# Side-chain replacements in a minibinder against a Corynebacterium YbjN domain-containing protein

The binder covered a patch of the Corynebacterium YbjN domain-containing protein where a helix lies beside an exposed strand. The strand offered backbone hydrogen bonds and a mixture of aromatic and charged side chains, while the helix presented a hydrophobic stretch followed by polar amides.

Target sequence: MVQVTTAPRSPIPDTEVSPATPQRVAELLDAEGLQYRLESAPTSSSEQPDTIVRTGFINAAIALSFDRDHLICDSMWRGEVPKSEAPRVLGAVNEWNQTQYMPTLRFFENSAGEGHLTISAHRQINVEHGLSRNQIGAFVMSSLDGILRSYEWIEGQFPDLVTWEEHHNE

Starting minibinder, 86 residues: SKPGHTYRREFTLTRKGGKPLLEIKLTVTDENGNVDSVTVKMIFDSNEEMLKPENIKEKLEEELKKHPDNEVLKEMIKRFEDIFFN

Co-folded model of the target and the binder:
């Protein structure tokens, strides 16, 4: 009986650790069947690649970028939060961050905005020594999953702000 | 605020030593893309204390006393008031 000698092999072999790049993130998204676009944008460091990998879902805009020694996954929830709701946002974001391992929720206001607050979710990973293919995949996919779960929870807290329901255009 | 400048305020809530940690960052970008920022980190004894805007304002004002000439910090406090007290 050789029941312990034939564990299923991964159909996608891992790679050696090598520098993490926007192109390798894009390759991961391709392999997962997710749409994305590459954008050039100013960064705080002219010595780093300027390329941002953008993807998204019906309720979230997502940006994967590199800043110094970190791969950063940032997102913006689609809901537009009136400033008058600021105390509720502070409470909700605090509750999520106090009870959940990841992602970290934040909120912000831009002076050029429409006078609303935006809720965002954030994760990052140190890439100073590079990542393998599977490490990039694990970080990106767990980040997307965590972000979507956090926004589902936010939508439960602010159901009146959910204006993009798929099958109720009537 | 100055013409051509943009402002971004970020509120990050985490924990340190089992206590609420609130971080407020104000970023100012001028018309040429130059960035300046101030970050204030505030530890509270409880969630109830942190969730009262007057307690947050008090800590911001304490930070301003340490850096009375910091114009970005002055702007942070003004904008905090606009969100939570108006």
């Amino acid at each position: 009986m050789v029941q312990v000698t034939t564990a299923p092999r991964s159909p996608i072999p891992d790679t050696e650790v090598s520098p993490a790049t926007p192109q390798r993130v894009a390759e991961l998204l391709d392999a997962e069947g997710l749409q994305y676009r590459l954008e050039s944008a100013p960064t705080s460091s002219s010595e780093q690649p300027d390329t941002i990998v953008r993807t998204g879902f019906i309720n979230a805009a997502i940006a994967l970028s590199f800043d110094r020694d970190h791969l950063i996954c940032d997102s913006m929830w689609r809901g537009e939060v009136p400033k008058s709701e600021a105390p509720r946002v502070l409470g909700a974001v605090n509750e999520w961050n106090q009870t959940q391992y990841m992602p970290t929720l934040r909120f912000f206001e831009n002076s050029a905005g429409e006078g609303h607050l935006t809720i965002s979710a954030h994760r990052q990973i140190n890439v100073e020594h590079g990542l393998s293919r599977n490490q990039i995949g694990a970080f990106v996919m767990s980040s997307l999953d965590g972000i979507l779960r956090s926004y589902e929870w936010i939508e439960g807290q602010f159901p009146d702000l959910v204006t993009w329901e798929e099958h109720h255009n009537e | 605020s100055k013409p051509g400048h943009t402002y971004r305020r970020e509120f990050t809530l985490t924990r340190k030593g089992g206590k609420p940690l609130l971080e407020i960052k104000l970023t100012v970008t001028d018309e040429n893309g130059n960035v300046d920022s101030v970050t204030v980190k505030m530890i509270f004894d409880s969630n109830e204390e942190m969730l009262k805007p007057e307690n947050i304002k008090e800590k911001l004002e304490e930070e301003l006393k340490k850096h009375p000439d910091n114009e970005v910090l002055k702007e942070m406090i003004k904008r905090f008031e606009d969100i939570f007290f108006n």

All structures and outcomes described here were computed, and none was measured in an experiment.

In the starting model, the binder's first strand paired with the target, with backbone hydrogen bonds from binder Y7, R9 and F11 to target S111, E109 and F107, respectively. Binder L13 on that strand, N47, M50 and L51 in the first helix, and F84 in the third helix met the target's helical surface. Each design below made one replacement in the baseline, the best design up to that point, and was compared with it.

## L to I at position 51

Replacing L with I at position 51 put the design far behind the starting baseline in the prediction. Binder L51 had rested against target L90, and with isoleucine the complex could not be modelled reliably. Isoleucine is just as hydrophobic but branches closer to the backbone, so shape may matter at this helical position.

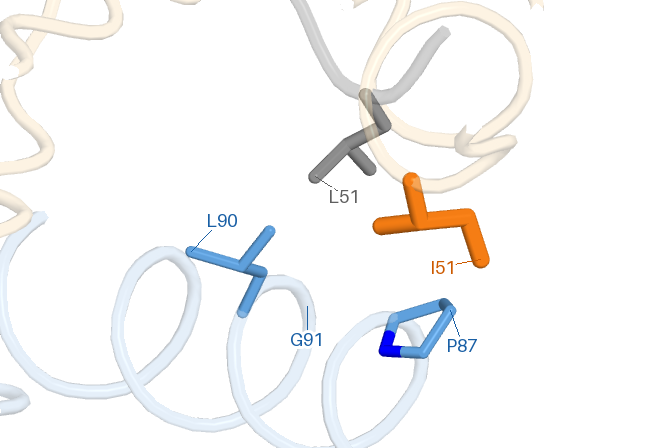
L to I at binder position 51, with the old side chain in gray, the new one in orange, and target P87, L90 and G91 in blue. Throughout, dashed lines are the polar contacts of just the one model drawn; some don't hold up in repeat predictions, and the text doesn't count them.

## L to K at position 51

The design with L to K at position 51 came out far behind in the prediction. It gave no dependable binding arrangement in which to look for the former contact with target L90. A flexible, charged lysine was probably a poor partner for that nonpolar side chain, and the baseline kept L51.

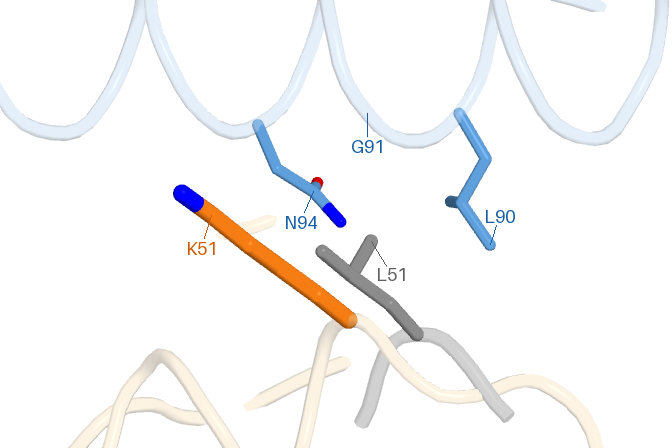
L to K at binder position 51, shown with target L90, G91 and N94.

## F to L at position 11

With F to L at position 11, the design fell far behind in the prediction. Binder F11 had both paired with the backbone of target F107 and packed against it, whereas the leucine variant had no trustworthy placement on the target. The starting interface may have had too little support elsewhere to absorb a smaller side chain here.

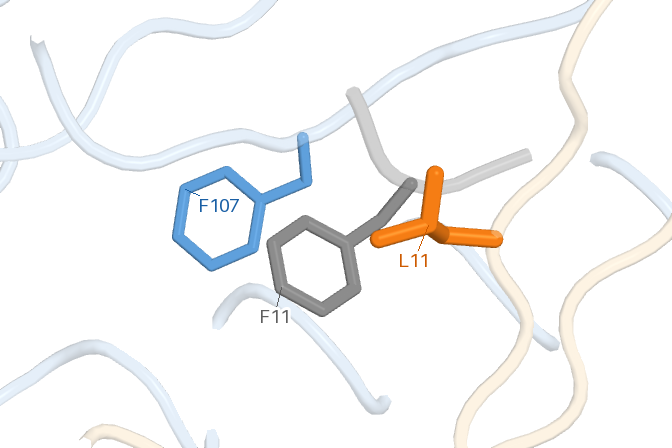
F to L at binder position 11, shown with target F107.

## P to A at position 20

The prediction placed P to A at position 20 behind the baseline. Binder P20, in the second strand, had no consistent contact with the target, yet the alanine variant could not be positioned with confidence. The contacts did not explain this, although an effect on the binder's own fold was possible.

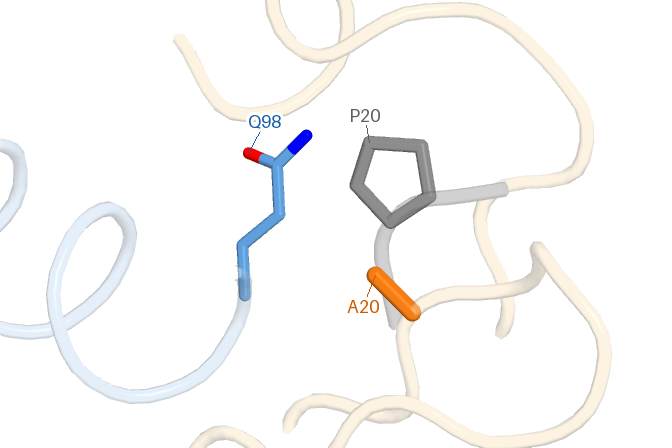
P to A at binder position 20, with target Q98 drawn.

## N to L at position 47

N to L at position 47 came out far behind in the prediction. From the first helix, binder N47 had formed a hydrogen bond with target N94; with leucine, the docking became uncertain. Leucine is close to asparagine in size but has no side-chain donor or acceptor, which suggested that the polar amide mattered.

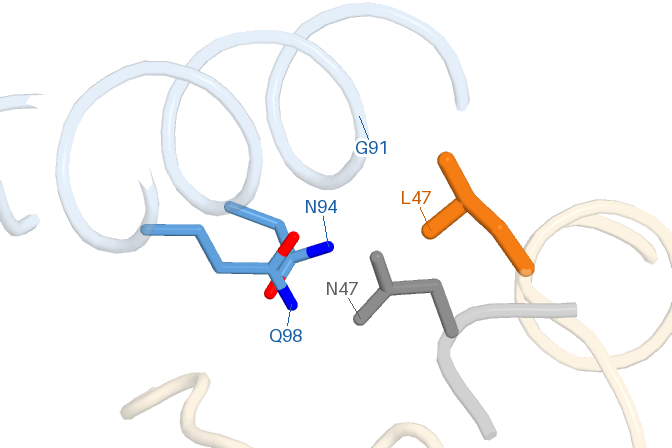
N to L at binder position 47, alongside target G91, N94 and Q98.

## N to F at position 47

Changing N to F at position 47 left the design far behind in the prediction. No reliable complex emerged, and phenylalanine could not have reproduced the hydrogen bond to target N94. A larger nonpolar surface was apparently no substitute beside this polar part of the target, so N47 stayed.

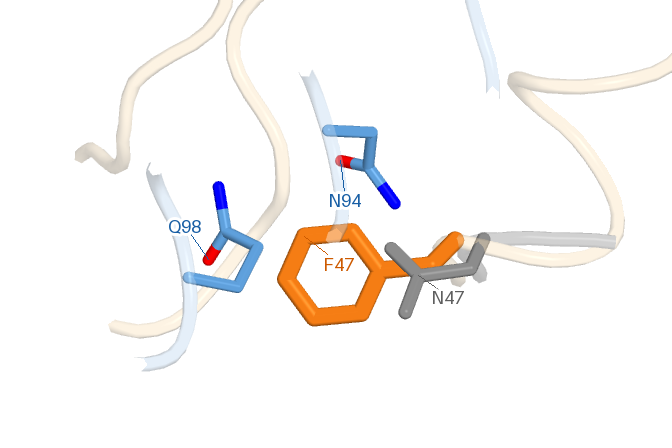
N to F at binder position 47, alongside target N94 and Q98.

## Y to K at position 7

The design carrying Y to K at position 7 came out about level with the baseline in the prediction. Binder Y7 had lain against target S111 and made backbone hydrogen bonds with it, while lysine only grazed target E109, N110 and S111.

Elsewhere, binder D82 gained a salt bridge with target K83, binder I83 settled against target E109, and binder R9 was no longer near the like charge of target K83. These shifts may have offset the looser end of the strand. The replacement was not carried forward.

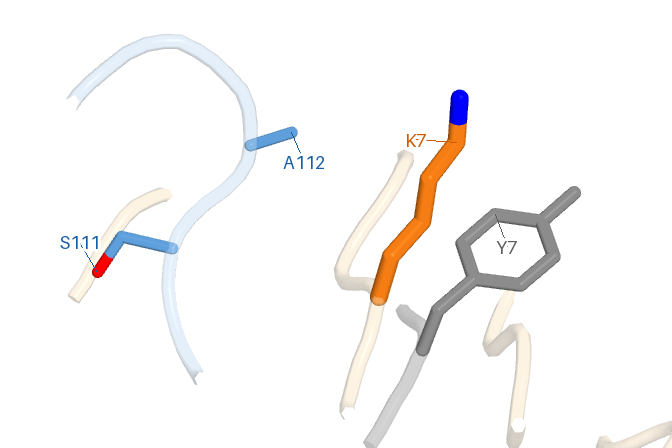
Y to K at binder position 7, shown with target S111 and A112.

## L to P at position 13

L to P at position 13 came out far ahead in the prediction. Like the leucine before it, this first-strand proline packed against target L90, V93 and N94 and made a backbone hydrogen bond to target N97. Along the strand, binder E10 gained a salt bridge with target R106, and binder R9 no longer sat close to target K83.

Since position 13 kept the same partners, its own contacts did not explain so large a gain. Proline restricts the backbone while retaining a nonpolar ring and a carbonyl that can accept a hydrogen bond, so it may have held the strand in a shape suited to the target. The P13 design became the baseline.

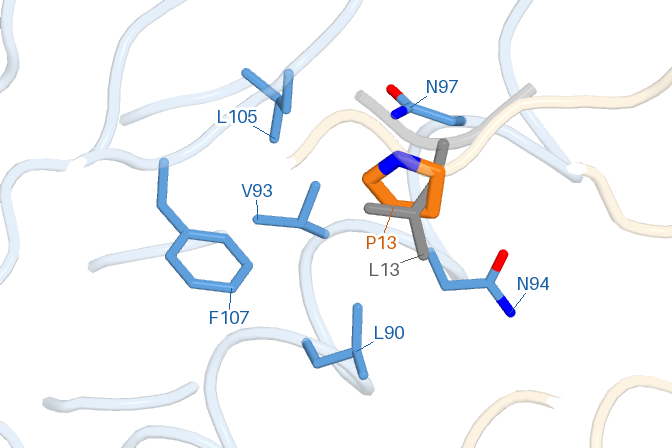
L to P at binder position 13, among target L90, V93, N94, N97, L105 and F107.

## R to H at position 15

R to H at position 15 roughly tied with the new baseline in the prediction. Arginine and histidine at this first-strand site both lay against target Q98, suggesting that the contact needed neither arginine's length nor its full positive charge. The baseline retained R15.

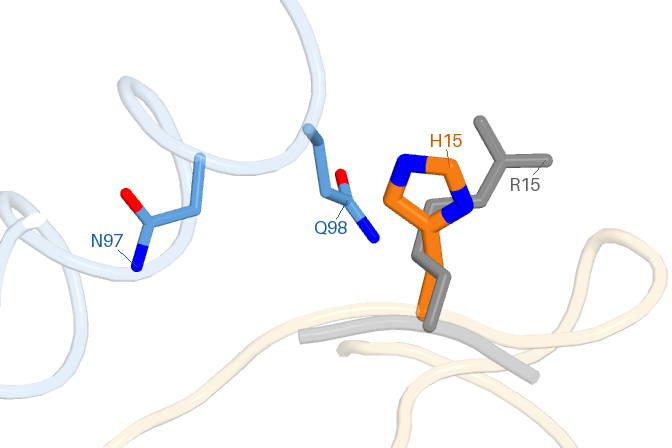
R to H at binder position 15, with target N97 and Q98 drawn.

## M to S at position 50

The replacement of M to S at position 50 landed far behind in the prediction. Binder M50 had reached from the first helix to pack against target N94, which serine scarcely contacted. The short side chain probably left that space unfilled, and serine's lower preference for helices may have added to the cost.

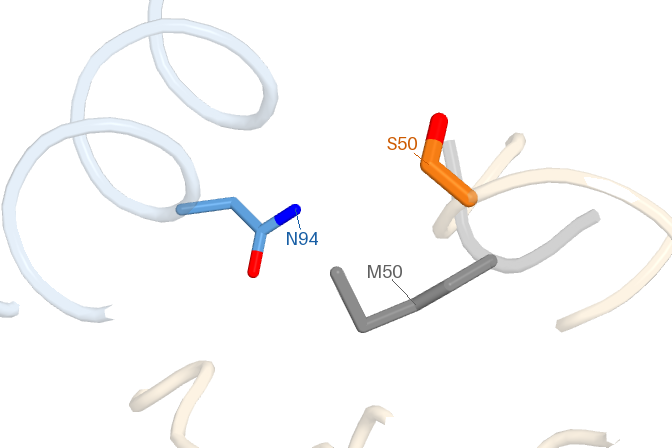
M to S at binder position 50, with target N94 drawn and the old binder superimposed on the new pose.

## N to G at position 47

With N to G at position 47, the design came out behind in the prediction. In this baseline, binder N47 formed hydrogen bonds with both target N94 and Q98, whereas glycine made no lasting contact. Binder R15 gained a hydrogen bond to the backbone of target Q98, apparently too little to compensate. As with leucine and phenylalanine, the missing amide was a plausible cause.

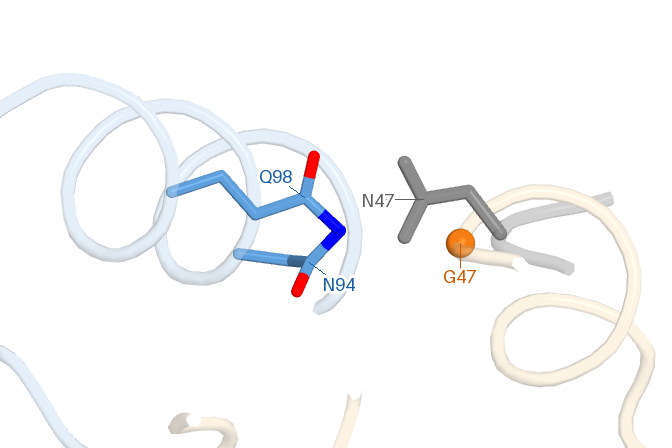
N to G at binder position 47, shown with target N94 and Q98.

## R to P at position 8

In the prediction, R to P at position 8 finished behind the baseline. Binder R8 had leaned on target F108, but proline only brushed target E109. Its binder neighbour Y7 also lost its hydrogen bonds and packing with target S111. Proline lacks a backbone NH and fits regular strands poorly, so in this paired stretch it probably distorted a geometry that arginine allowed.

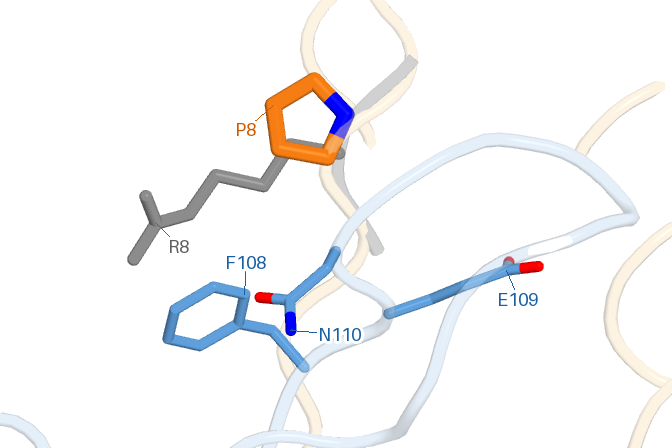
R to P at binder position 8, alongside target F108, E109 and N110.

## R to T at position 15

R to T at position 15 left the prediction essentially unchanged. Where binder R15 had packed against target Q98, threonine formed a hydrogen bond with it. A small hydroxyl-bearing side chain suits a glutamine amide, but the exchange appeared to be an even one, and it was not adopted.

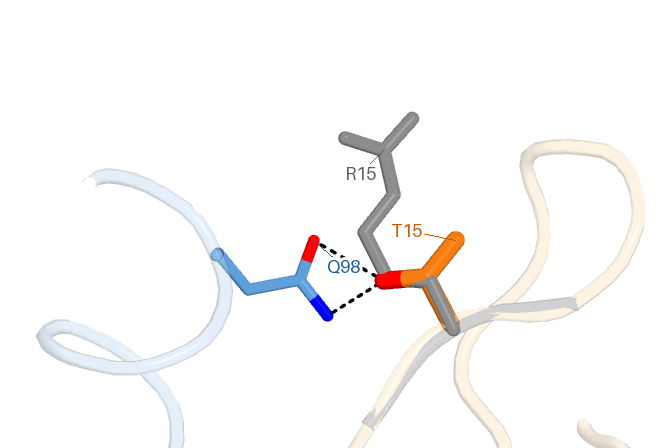
R to T at binder position 15, shown with target Q98.

## I to L at position 83

The design with I to L at position 83 came out ahead in the prediction. Binder I83, in the third helix, had made only glancing contact with target K83, A86 and E109. Leucine packed against target K83 and A86, even as binder R9 returned to the vicinity of that lysine's positive charge.

Leucine branches farther from the backbone, which may have helped it reach the alanine methyl and the hydrocarbon part of the lysine. It also generally suits helices better. This design, carrying P13 and L83, became the baseline.

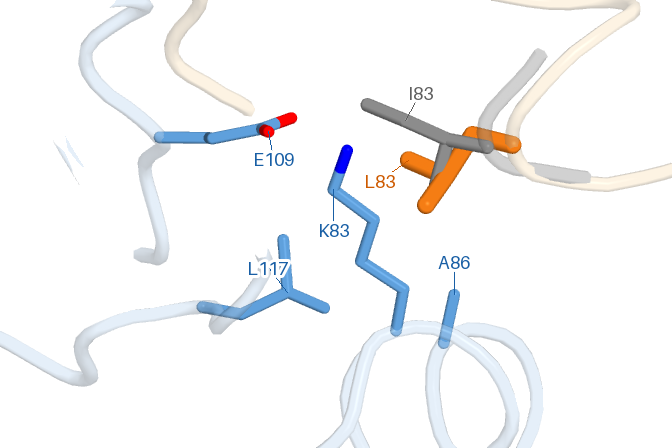
I to L at binder position 83, among target K83, A86, E109 and L117.

## E to L at position 10

E to L at position 10 came out about even with this baseline in the prediction. Binder E10 had rested on target F108, and leucine contacted both target R106 and F108. Binder Y7 also gained a hydrogen bond to target E109 and packing against target E109 and N110. The added contacts brought no clear predicted benefit, perhaps because glutamate's charge had its own value near target R106. E10 was kept.

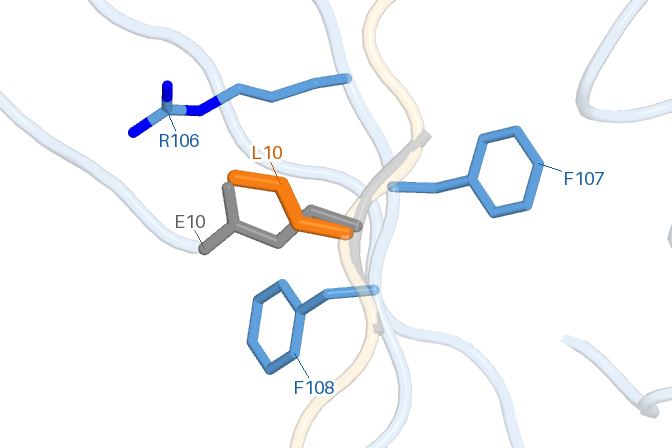
E to L at binder position 10, with target R106, F107 and F108 drawn.

## F to H at position 11

Changing F to H at position 11 sent the design far behind in the prediction. Histidine preserved both the backbone pairing and the packing with target F107. Nearby, binder R9 lost its packing against target E109, along with its proximity to target K83.

These modest contact changes did not fully account for the drop. Histidine's ring nitrogens need polar partners, and placing them against a hydrophobic surface may have been costly.

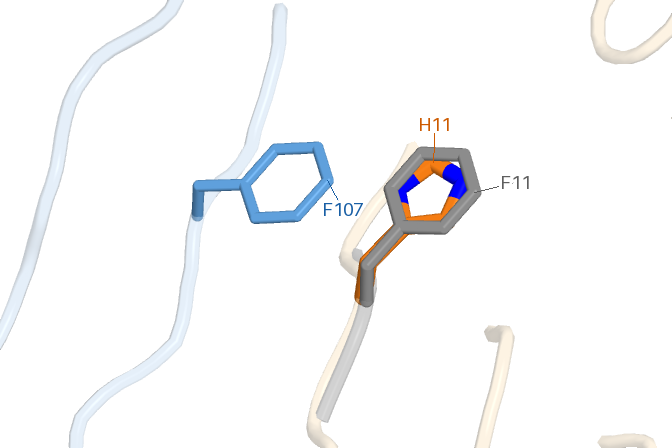
F to H at binder position 11, shown with target F107.

## R to L at position 15

The prediction put R to L at position 15 on a par with the baseline. Leucine lay against target Q98 as arginine had, while binder N47 gained a hydrogen bond to that glutamine and the backbone of binder T14 lost one. Together with histidine and threonine, this pointed to a permissive position. R15 remained in place.

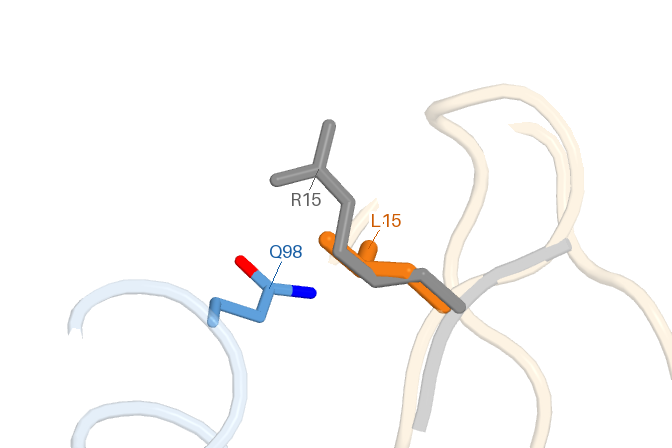
R to L at binder position 15, alongside target Q98.

## F to L at position 11, with P13 and L83 present

On this baseline, F to L at position 11 came out about level in the prediction. Leucine retained phenylalanine's backbone hydrogen bond and packing with target F107, but offered no advantage, so F11 was kept.

The same replacement had fallen far behind in the starting design. Binder P13 and L83 may have steadied the interface enough to tolerate a smaller nonpolar side chain, though no design separated their roles in that tolerance. The contrast with histidine suggested that hydrophobicity mattered more here than having a ring.

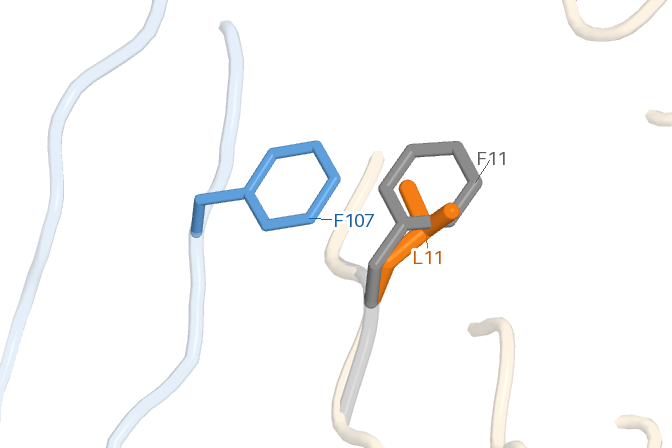
F to L at binder position 11, with target F107 drawn.

## The design with L to P at position 13 and I to L at position 83

The best design overall carried these two replacements. It came out far ahead of the start in the prediction, and its interface was modelled with confidence.

Final sequence: SKPGHTYRREFTPTRKGGKPLLEIKLTVTDENGNVDSVTVKMIFDSNEEMLKPENIKEKLEEELKKHPDNEVLKEMIKRFEDLFFN

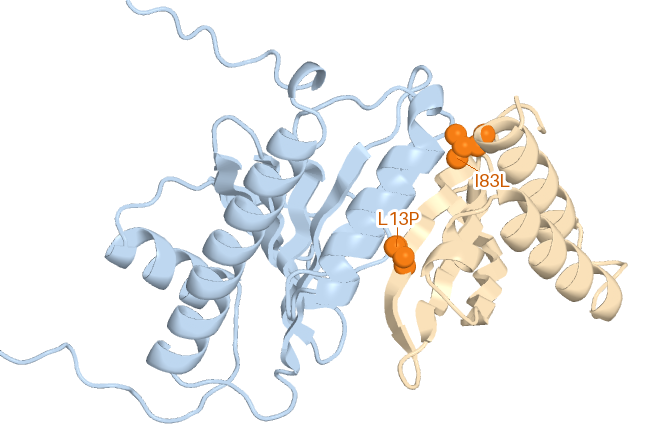
The whole final complex, with the target in pale blue, the binder in pale orange, and the side chains from L to P at position 13 and I to L at position 83 as orange spheres.

## What this target wants from a binder

The predictions favored a binder strand paired with target F107, E109 and S111 through the backbone of binder positions 11, 9 and 7. Position 11 called for a hydrophobic side chain: phenylalanine was the most dependable, leucine was tolerated only in the improved background, and histidine was strongly disfavored. Proline was preferred to leucine at binder position 13, facing target L90, V93 and N94, but was best avoided at position 8, within the paired stretch.

Along the target helix, the predictions favored leucine at binder position 51 against target L90 and G91, and at binder position 83 against target K83 and A86. Isoleucine fared worse at both, as did lysine at 51. Binder F84 also covered target A86, P87 and L90, although it was never varied. Around target N94, the preferred partners were a hydrogen-bonding asparagine at binder position 47 and a long methionine at 50. Nonpolar residues or glycine at 47, and serine at 50, were choices to avoid, as was alanine in place of binder P20, despite that proline's lack of steady target contact.

The side chains at binder positions 7, 10 and especially 15 left room for variation, but none of the replacements tried there clearly improved predicted binding.